The target is 24727_t:CDS:1 from Dentiscutata erythropus: MGFESGTPGLVKDLLNRAEFLMGNSICVLYSKRLEKVQRVFVNFAHWVGLHPYPASNELLAAFLAWLELSKRVAEMPTCLTAIARGHKVRGLVDSTKGSQIRLIVEEST

The starting binder is a helical miniprotein of 85 residues: MLKEIYEQLKQIYEDVKYAKESGIPMSAELVDDIIKGLEKYTDNEEIKKELRELLGLEIKEKVKRLLKLFEEILEEIKKKVEENQ

Modelled complex:
Amino acid sequence: MGFESGTPGLVKDLLNRAEFLMGNSICVLYSKRLEKVQRVFVNFAHWVGLHPYPASNELLAAFLAWLELSKRVAEMPTCLTAIARGHKVRGLVDSTKGSQIRLIVEEST
Amino acid sequence: MLKEIYEQLKQIYEDVKYAKESGIPMSAELVDDIIKGLEKYTDNEEIKKELRELLGLEIKEKVKRLLKLFEEILEEIKKKVEENQ
């Protein structure tokens, strides 16, 4: 009766829930990926003695230069996405939008 | 449960949109992971086919089309959330 008519949608919802709980969902994997690169940035900021949030243009430029010197240029876009998200969730003006930062990324990629 | 999934997917959508509008490129690997992960959240076979076709495109075109398909998927889920309330 109602069991069979509702079963495909309910089963899909349950399978999506199970996948989420197992950590395989894109939602969880995306968050973990951004958290990892955000920690790299925060650790760098503390190492150079500057606040990570709000990130100054000087901090961002230094971080991008450090990625370049470390042969990690391919990580620049993901790192900047994570830094931008860090500002957004804190209600801060997002310094990654600055024209100097965009030029560094364009010159390096 | 469906509403929670909607809100989490919407957050990813807004991050992709924000990166595109700000001129901050996303890595191709991350974009591809998002494309592959979205397929399970729609029953529309045309959208699934379009998602698979994105994987071979250049990054700027890939992101542009991804945002359009993501919006369609989010609207489908939103309607289901509203129907279940």

The site is mostly helical. The target's I26, C27 and Y30 form a largely nonpolar patch, met by Q8, L9 and I12 from the binder's first helix and L30 and I34 from its second. Nearby, the target's R33, R85 and K88 pair with acidic binder side chains, while the loop between the two binder helices reaches the target's P77, L80 and V105.

All complexes described here are computer models, and the binding outcomes are predictions drawn from them, not measurements. Each variant is built on the best design so far, the incumbent, and compared with it. Replacements always refer to the binder.

Under Y18I/I24V/L30V/D33S, predicted binding is impaired. In the incumbent, Y18 lies against the target's A84 and K97 and hydrogen-bonds to its D94. I24 touches target L80, L30 touches target Y30 and R33, and D33 forms a salt bridge with that arginine. Every replacement shortens a contacting side chain, and the variant has no reliable placement, so blame cannot be divided. The starting design stays.

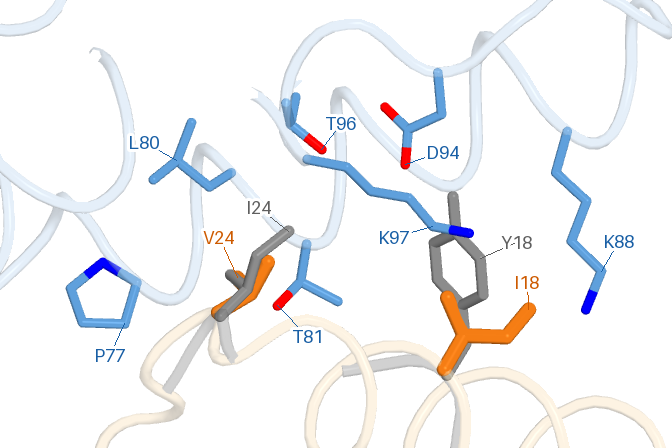
Y18I and I24V are overlaid on the earlier pose near target L80, D94 and K97, with old side chains gray, new ones orange and target residues blue. These views use one predicted model apiece and draw its polar contacts as dashes; some don't hold up in repeat predictions, and the text doesn't count them.

Next under evaluation is D33K, and the resulting binder is predicted to be looser than the incumbent. The aspartate's partner is target R33, so lysine puts a positive charge where a negative one was paired. Repulsion is a likely reason that no convincing complex emerges.

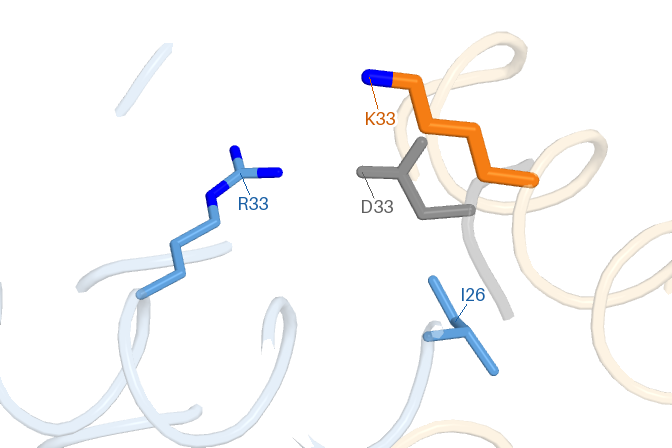
D33K is shown with target I26 and R33.

Think of A19N/D33F as a predicted upgrade to binding. A19 has no consistent partner, whereas N19 hydrogen-bonds to target T81. F33 gives up the salt bridge but lies across the target's I26, L29, Y30 and R33, a surface with enough hydrocarbon to suit a ring. Elsewhere, binder D15 gains a salt bridge to target K88, and binder Q11 loses its hydrogen bond to target R85. Either replacement could supply the benefit, and both are carried forward.

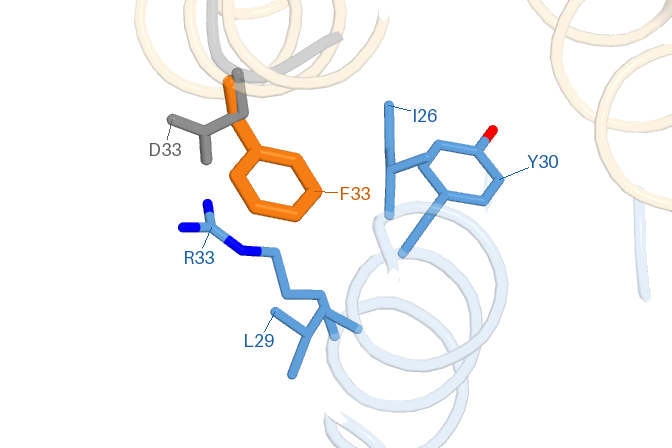
D33F is shown among target I26, L29, Y30 and R33.

With D15A/L30A/D43H, modelled binding is greatly impaired. In the incumbent, D15 hydrogen-bonds to and rests against target Y30 while pairing with target K88. L30 also touches that tyrosine, and the loop residue D43 pairs with target K12. The variant cannot be placed with confidence, plausibly because it strips away both acidic groups and much of the cover on the tyrosine.

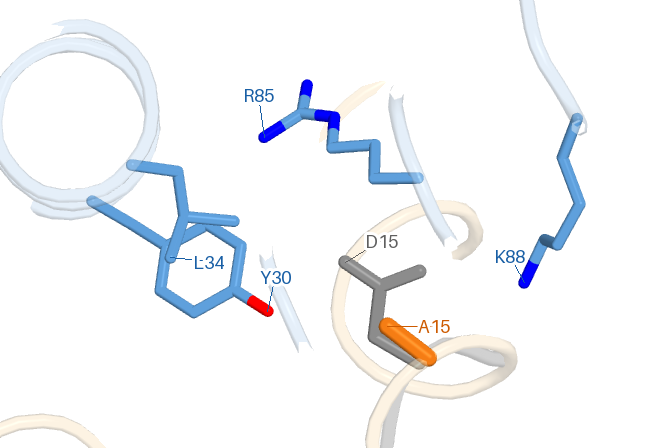
D15A is overlaid on the earlier pose beside target Y30, R85 and K88.

The variant D15E/L30H is expected to bind far more loosely than the incumbent. Glutamate keeps the charge at position 15 but reaches one carbon farther, and histidine puts a polar ring where leucine met target Y30. No dependable pose results. Charge alone may be insufficient at 15, although the histidine could equally be responsible.

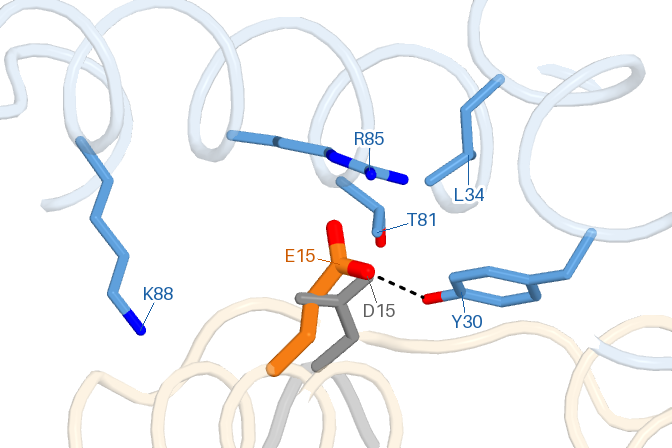
D15E is shown near target Y30, R85 and K88.

Y18D/F33D/D43E/R65K counts as a predicted upgrade. D18 exchanges the tyrosine's hydrogen bond to target D94 for a salt bridge with target K88. D33 gives up the ring's packing and recovers its pairing with target R33. E43 only grazes target K12, losing the aspartate's salt bridge, and position 65 has no regular contact before or after. Binder Q11 also settles against target R85. A better match to the site's positive charge is a reasonable reading, but no replacement is isolated. All four enter the incumbent.

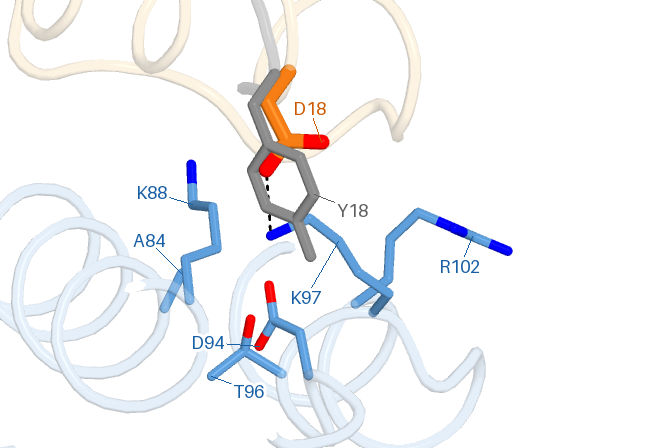
Y18D is shown with target K88, D94 and K97.

Predicted binding under Q11N is improved. Q11 already lies against target R85 and makes a hydrogen bond with it that involves the backbone. N11 keeps both interactions and adds further hydrogen bonding to the same arginine. Asparagine carries the same amide on a shorter stem, which apparently positions it better. Because this replacement comes alone, it earns the credit, and it is kept.

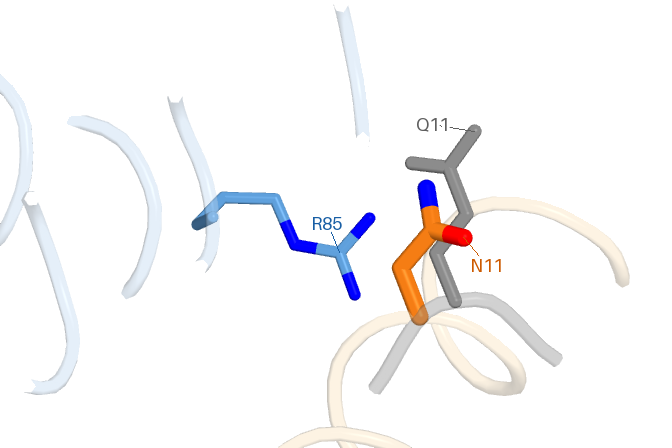
Q11N is shown beside target R85.

Evaluating N19L/P25L gives a binder modelled as looser than the incumbent. L19 touches target P77 but cannot make the asparagine's hydrogen bond to target T81. L25, like the proline before it, has only marginal contact. Binder I24 gains packing on target P77 and V105, yet the N11 hydrogen bond gained at target R85 and the D15 bridge to target K88 disappear. The added nonpolar contact seems not to repay the polar losses.

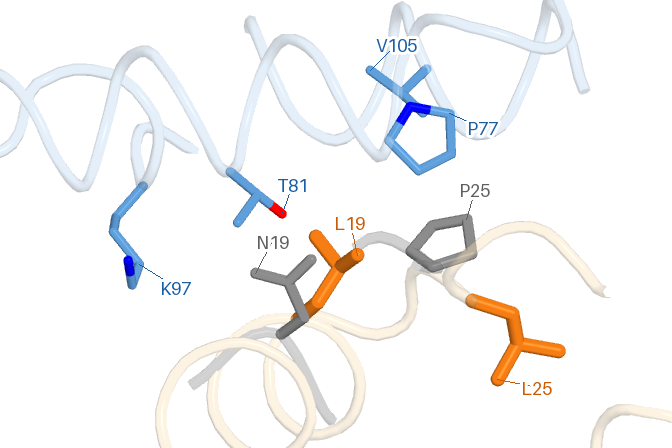
N19L and P25L are shown near target P77, T81 and V105.

Think of E14A/D18M/D33T as a large predicted downgrade. In the incumbent these acids pair with the target's R85, K88 and R33, respectively. All the replacements are neutral, and the model finds no trustworthy arrangement. Positions 18 and 33 have each worked with an uncharged residue before, so the cost may be cumulative or may fall mainly on position 14.

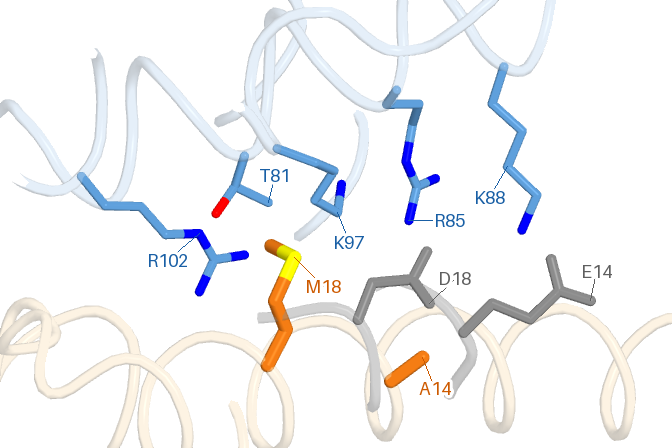
D18M and E14A are shown near target R85 and K88.

Under N11K/D18F/N19A, computed binding is severely impaired. Lysine brings a positive charge to the position that hydrogen-bonds with target R85, phenylalanine cannot form a salt bridge with target K88, and alanine offers no polar side chain to target T81. Any of these could explain why the variant lacks a well-defined pose.

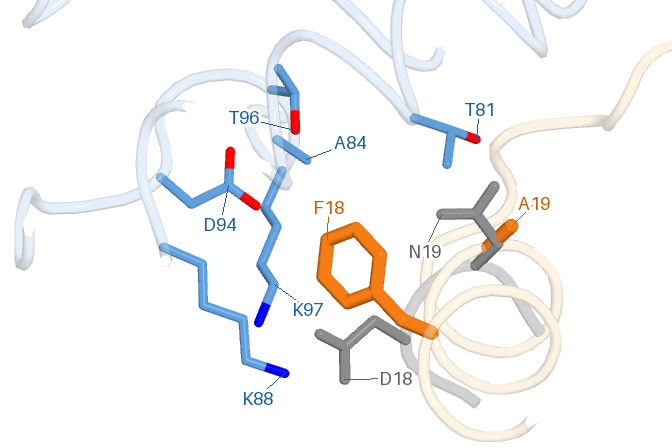
D18F and N19A are shown near target T81, K88 and K97.

When S22W/S27V/L30W is evaluated, the result is a predicted tighter binder than the incumbent. S22, at the end of the first helix, touches only target K97, while W22 spreads over the target's L80, K97 and R102. W30 keeps the leucine's contacts with target Y30 and R33 and extends to L34 and T78. Broad indole rings suit such surfaces, since lysine and arginine have long hydrocarbon stems. Position 27 remains peripheral, while binder I24 now packs against target P77 and V105 and binder M26 against target Y30. The tryptophans probably contribute most, though neither is tested alone. All three replacements are carried forward.

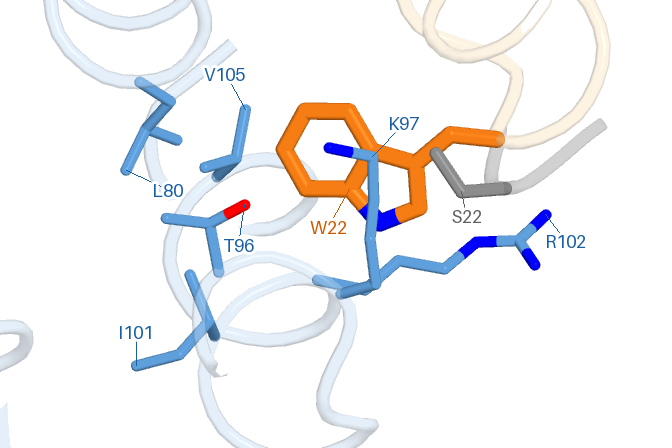
S22W is shown among target L80, K97, R102 and V105.

I12D/W22T/W30I/G37L amounts to a major downgrade in predicted binding. The binder adopts a different pose. D12 hydrogen-bonds to target Y30 in place of the isoleucine's packing on target I26 and Y30. T22 loses the tryptophan's surface and merely brushes target E75 and T78, and I30 no longer reaches T78. L37 does gain contact with target S25, I26 and L29, but this appears insufficient to offset smaller rings-to-chain substitutions and a charge at the nonpolar patch.

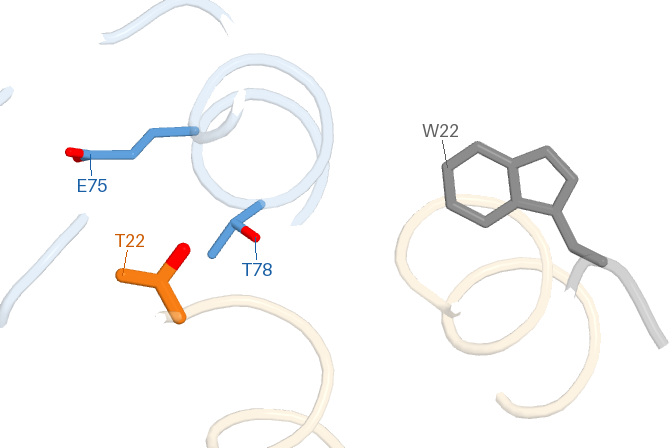
W22T is shown near target E75 and T78, with the old binder overlaid on the new pose.

Modelled binding under I12V/Y41F is strongly impaired. V12, one carbon smaller, keeps contact with target Y30 but loses target I26. F41 lies against target G23 and I26, where the tyrosine had only glancing contact, and binder D18 now sits near the like-charged target D94. The lost packing and the repulsion may both matter, but these modest changes do not fully explain so large a drop.

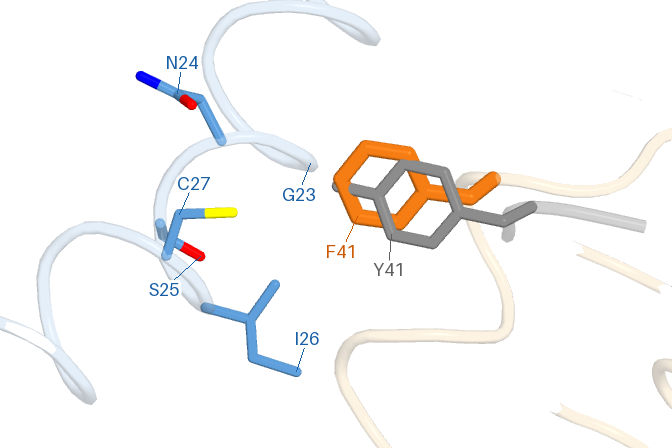
Y41F is shown beside target G23, S25, I26 and C27.

With I5M under evaluation, the binder is predicted to be about as tight as the incumbent. Both side chains only skim target C27, which suggests that this edge position has little influence. The salt bridge from binder E29 to target R33 drops out without evident cost. The incumbent keeps I5.

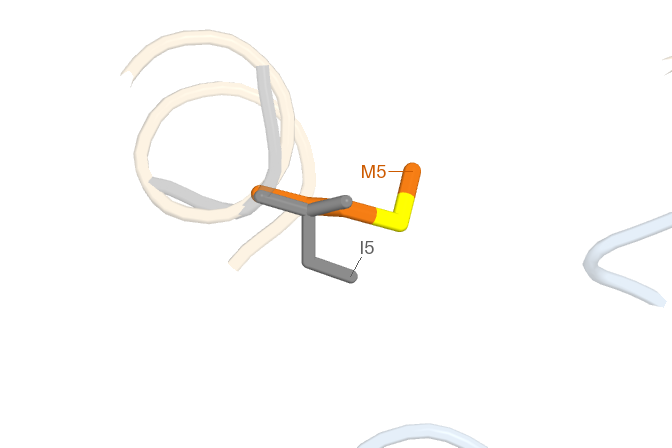
I5M is shown with the old binder overlaid on the new pose and no target residue close enough to draw.

Think of M26E as a steep predicted downgrade. M26, in the loop between the first two helices, rests on target Y30, whereas E26 leaves the ring and scarcely reaches target A74. The pose shifts: binder D15 and D18 both lose their bridges to target K88, and W22 loses target K97. New contacts with target C27 and T81 do not compensate. The methionine's nonpolar contact probably helps hold the whole interface in register.

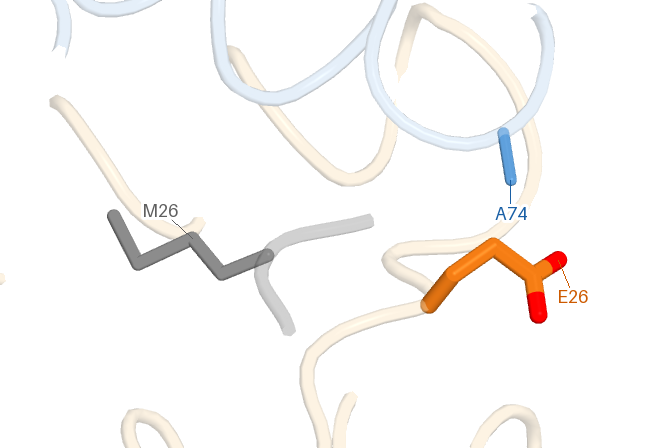
M26E is shown near target A74, with the old binder overlaid on the new pose.

Predicted binding is heavily impaired under E14S/D15S/E29Q. In the incumbent, E14 pairs with target R85, D15 with target R85 and K88, and E29 with target R33. D15 also engages target Y30. The replacements are polar but uncharged, and no credible pose is found, suggesting that hydrogen-bonding ability cannot stand in for this set of acids.

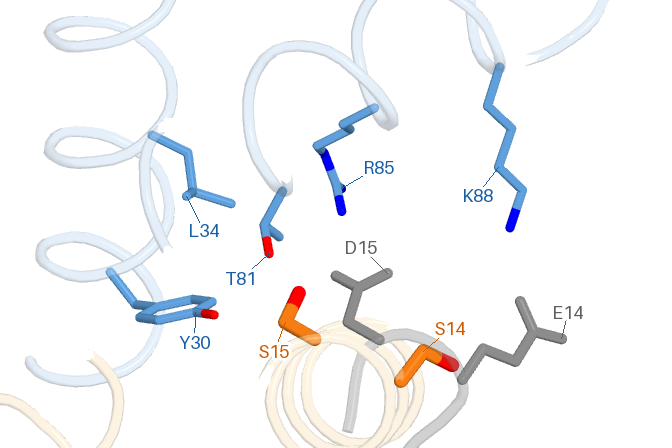
D15S and E14S are shown near target Y30, R85 and K88.

Evaluation of N19L/W22D/W30H/G37V yields a binder expected to be much looser than the incumbent. The side chain that hydrogen-bonds to target T81 is gone, both tryptophans give way to smaller, more polar residues, and valine adds bulk where glycine sat at the edge of target I26. Without a reliable placement, lost packing is a plausible but unproven cause.

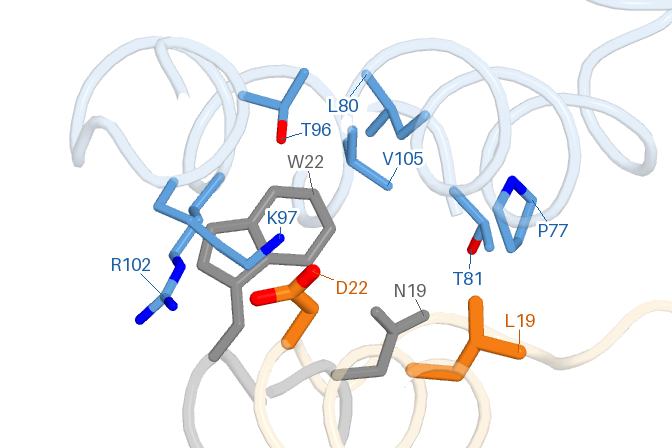
W22D and N19L are shown near target L80, T81, K97 and R102.

Regard Q8Y/N11D/W22Y/E29A as a large downgrade to computed binding. It enlarges the residue on target C27, turns the amide at target R85 into an acid, shrinks the ring on target L80, K97 and R102, and removes an acid facing target R33. Aspartate beside arginine and tyrosine for tryptophan both look chemically sensible, but the combination gives no settled pose, and the contacts cannot identify the cause.

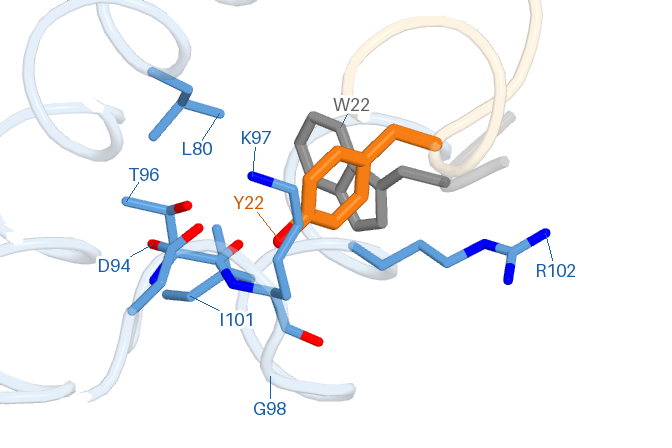
W22Y is overlaid on the earlier pose near target L80, K97 and R102.

The best design overall is the incumbent established by S22W/S27V/L30W: MLKEIYEQLKNIYEDVKDNKEWGIPMVAEWVDDIIKGLEKYTENEEIKKELRELLGLEIKEKVKKLLKLFEEILEEIKKKVEENQ

It differs from the start by Q11N/Y18D/A19N/S22W/S27V/L30W/D43E/R65K. Its interface is modelled with confidence, and it is predicted to bind far better than the starting design.

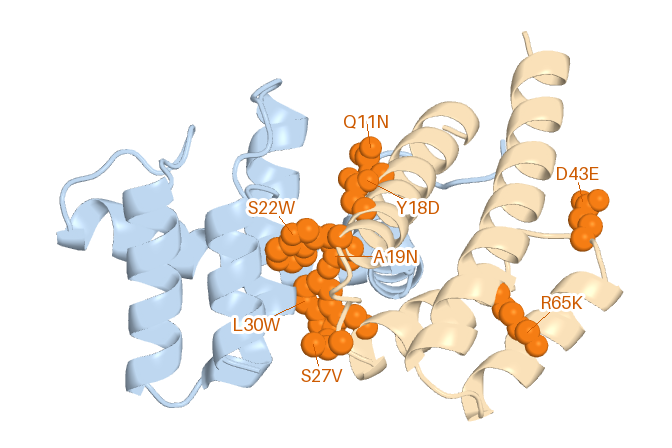
The final complex has the target in pale blue, the binder in pale orange and the side chains that differ from the start as orange spheres.

The predictions favor a binder that covers the target's I26 and Y30 with nonpolar side chains: isoleucine at binder positions 12 and 34, methionine at 26 and tryptophan at 30. Another tryptophan at 22 covers target L80, K97 and R102, with binder I24 on the nearby P77 and V105. Around this packing, they favor acids at binder positions 14, 15 and 18 facing target R85 and K88, and asparagines at 11 and 19 hydrogen-bonding to target R85 and T81. Opposite target R33, position 33 is well served by aspartate, although phenylalanine also appears in an improved variant.

The clearest things to avoid, each tested alone, are lysine at binder position 33 and glutamate at 26. Evidence from combined replacements also argues against removing several acids at once, altering D15, or shrinking the side chains at 12, 22 and 30.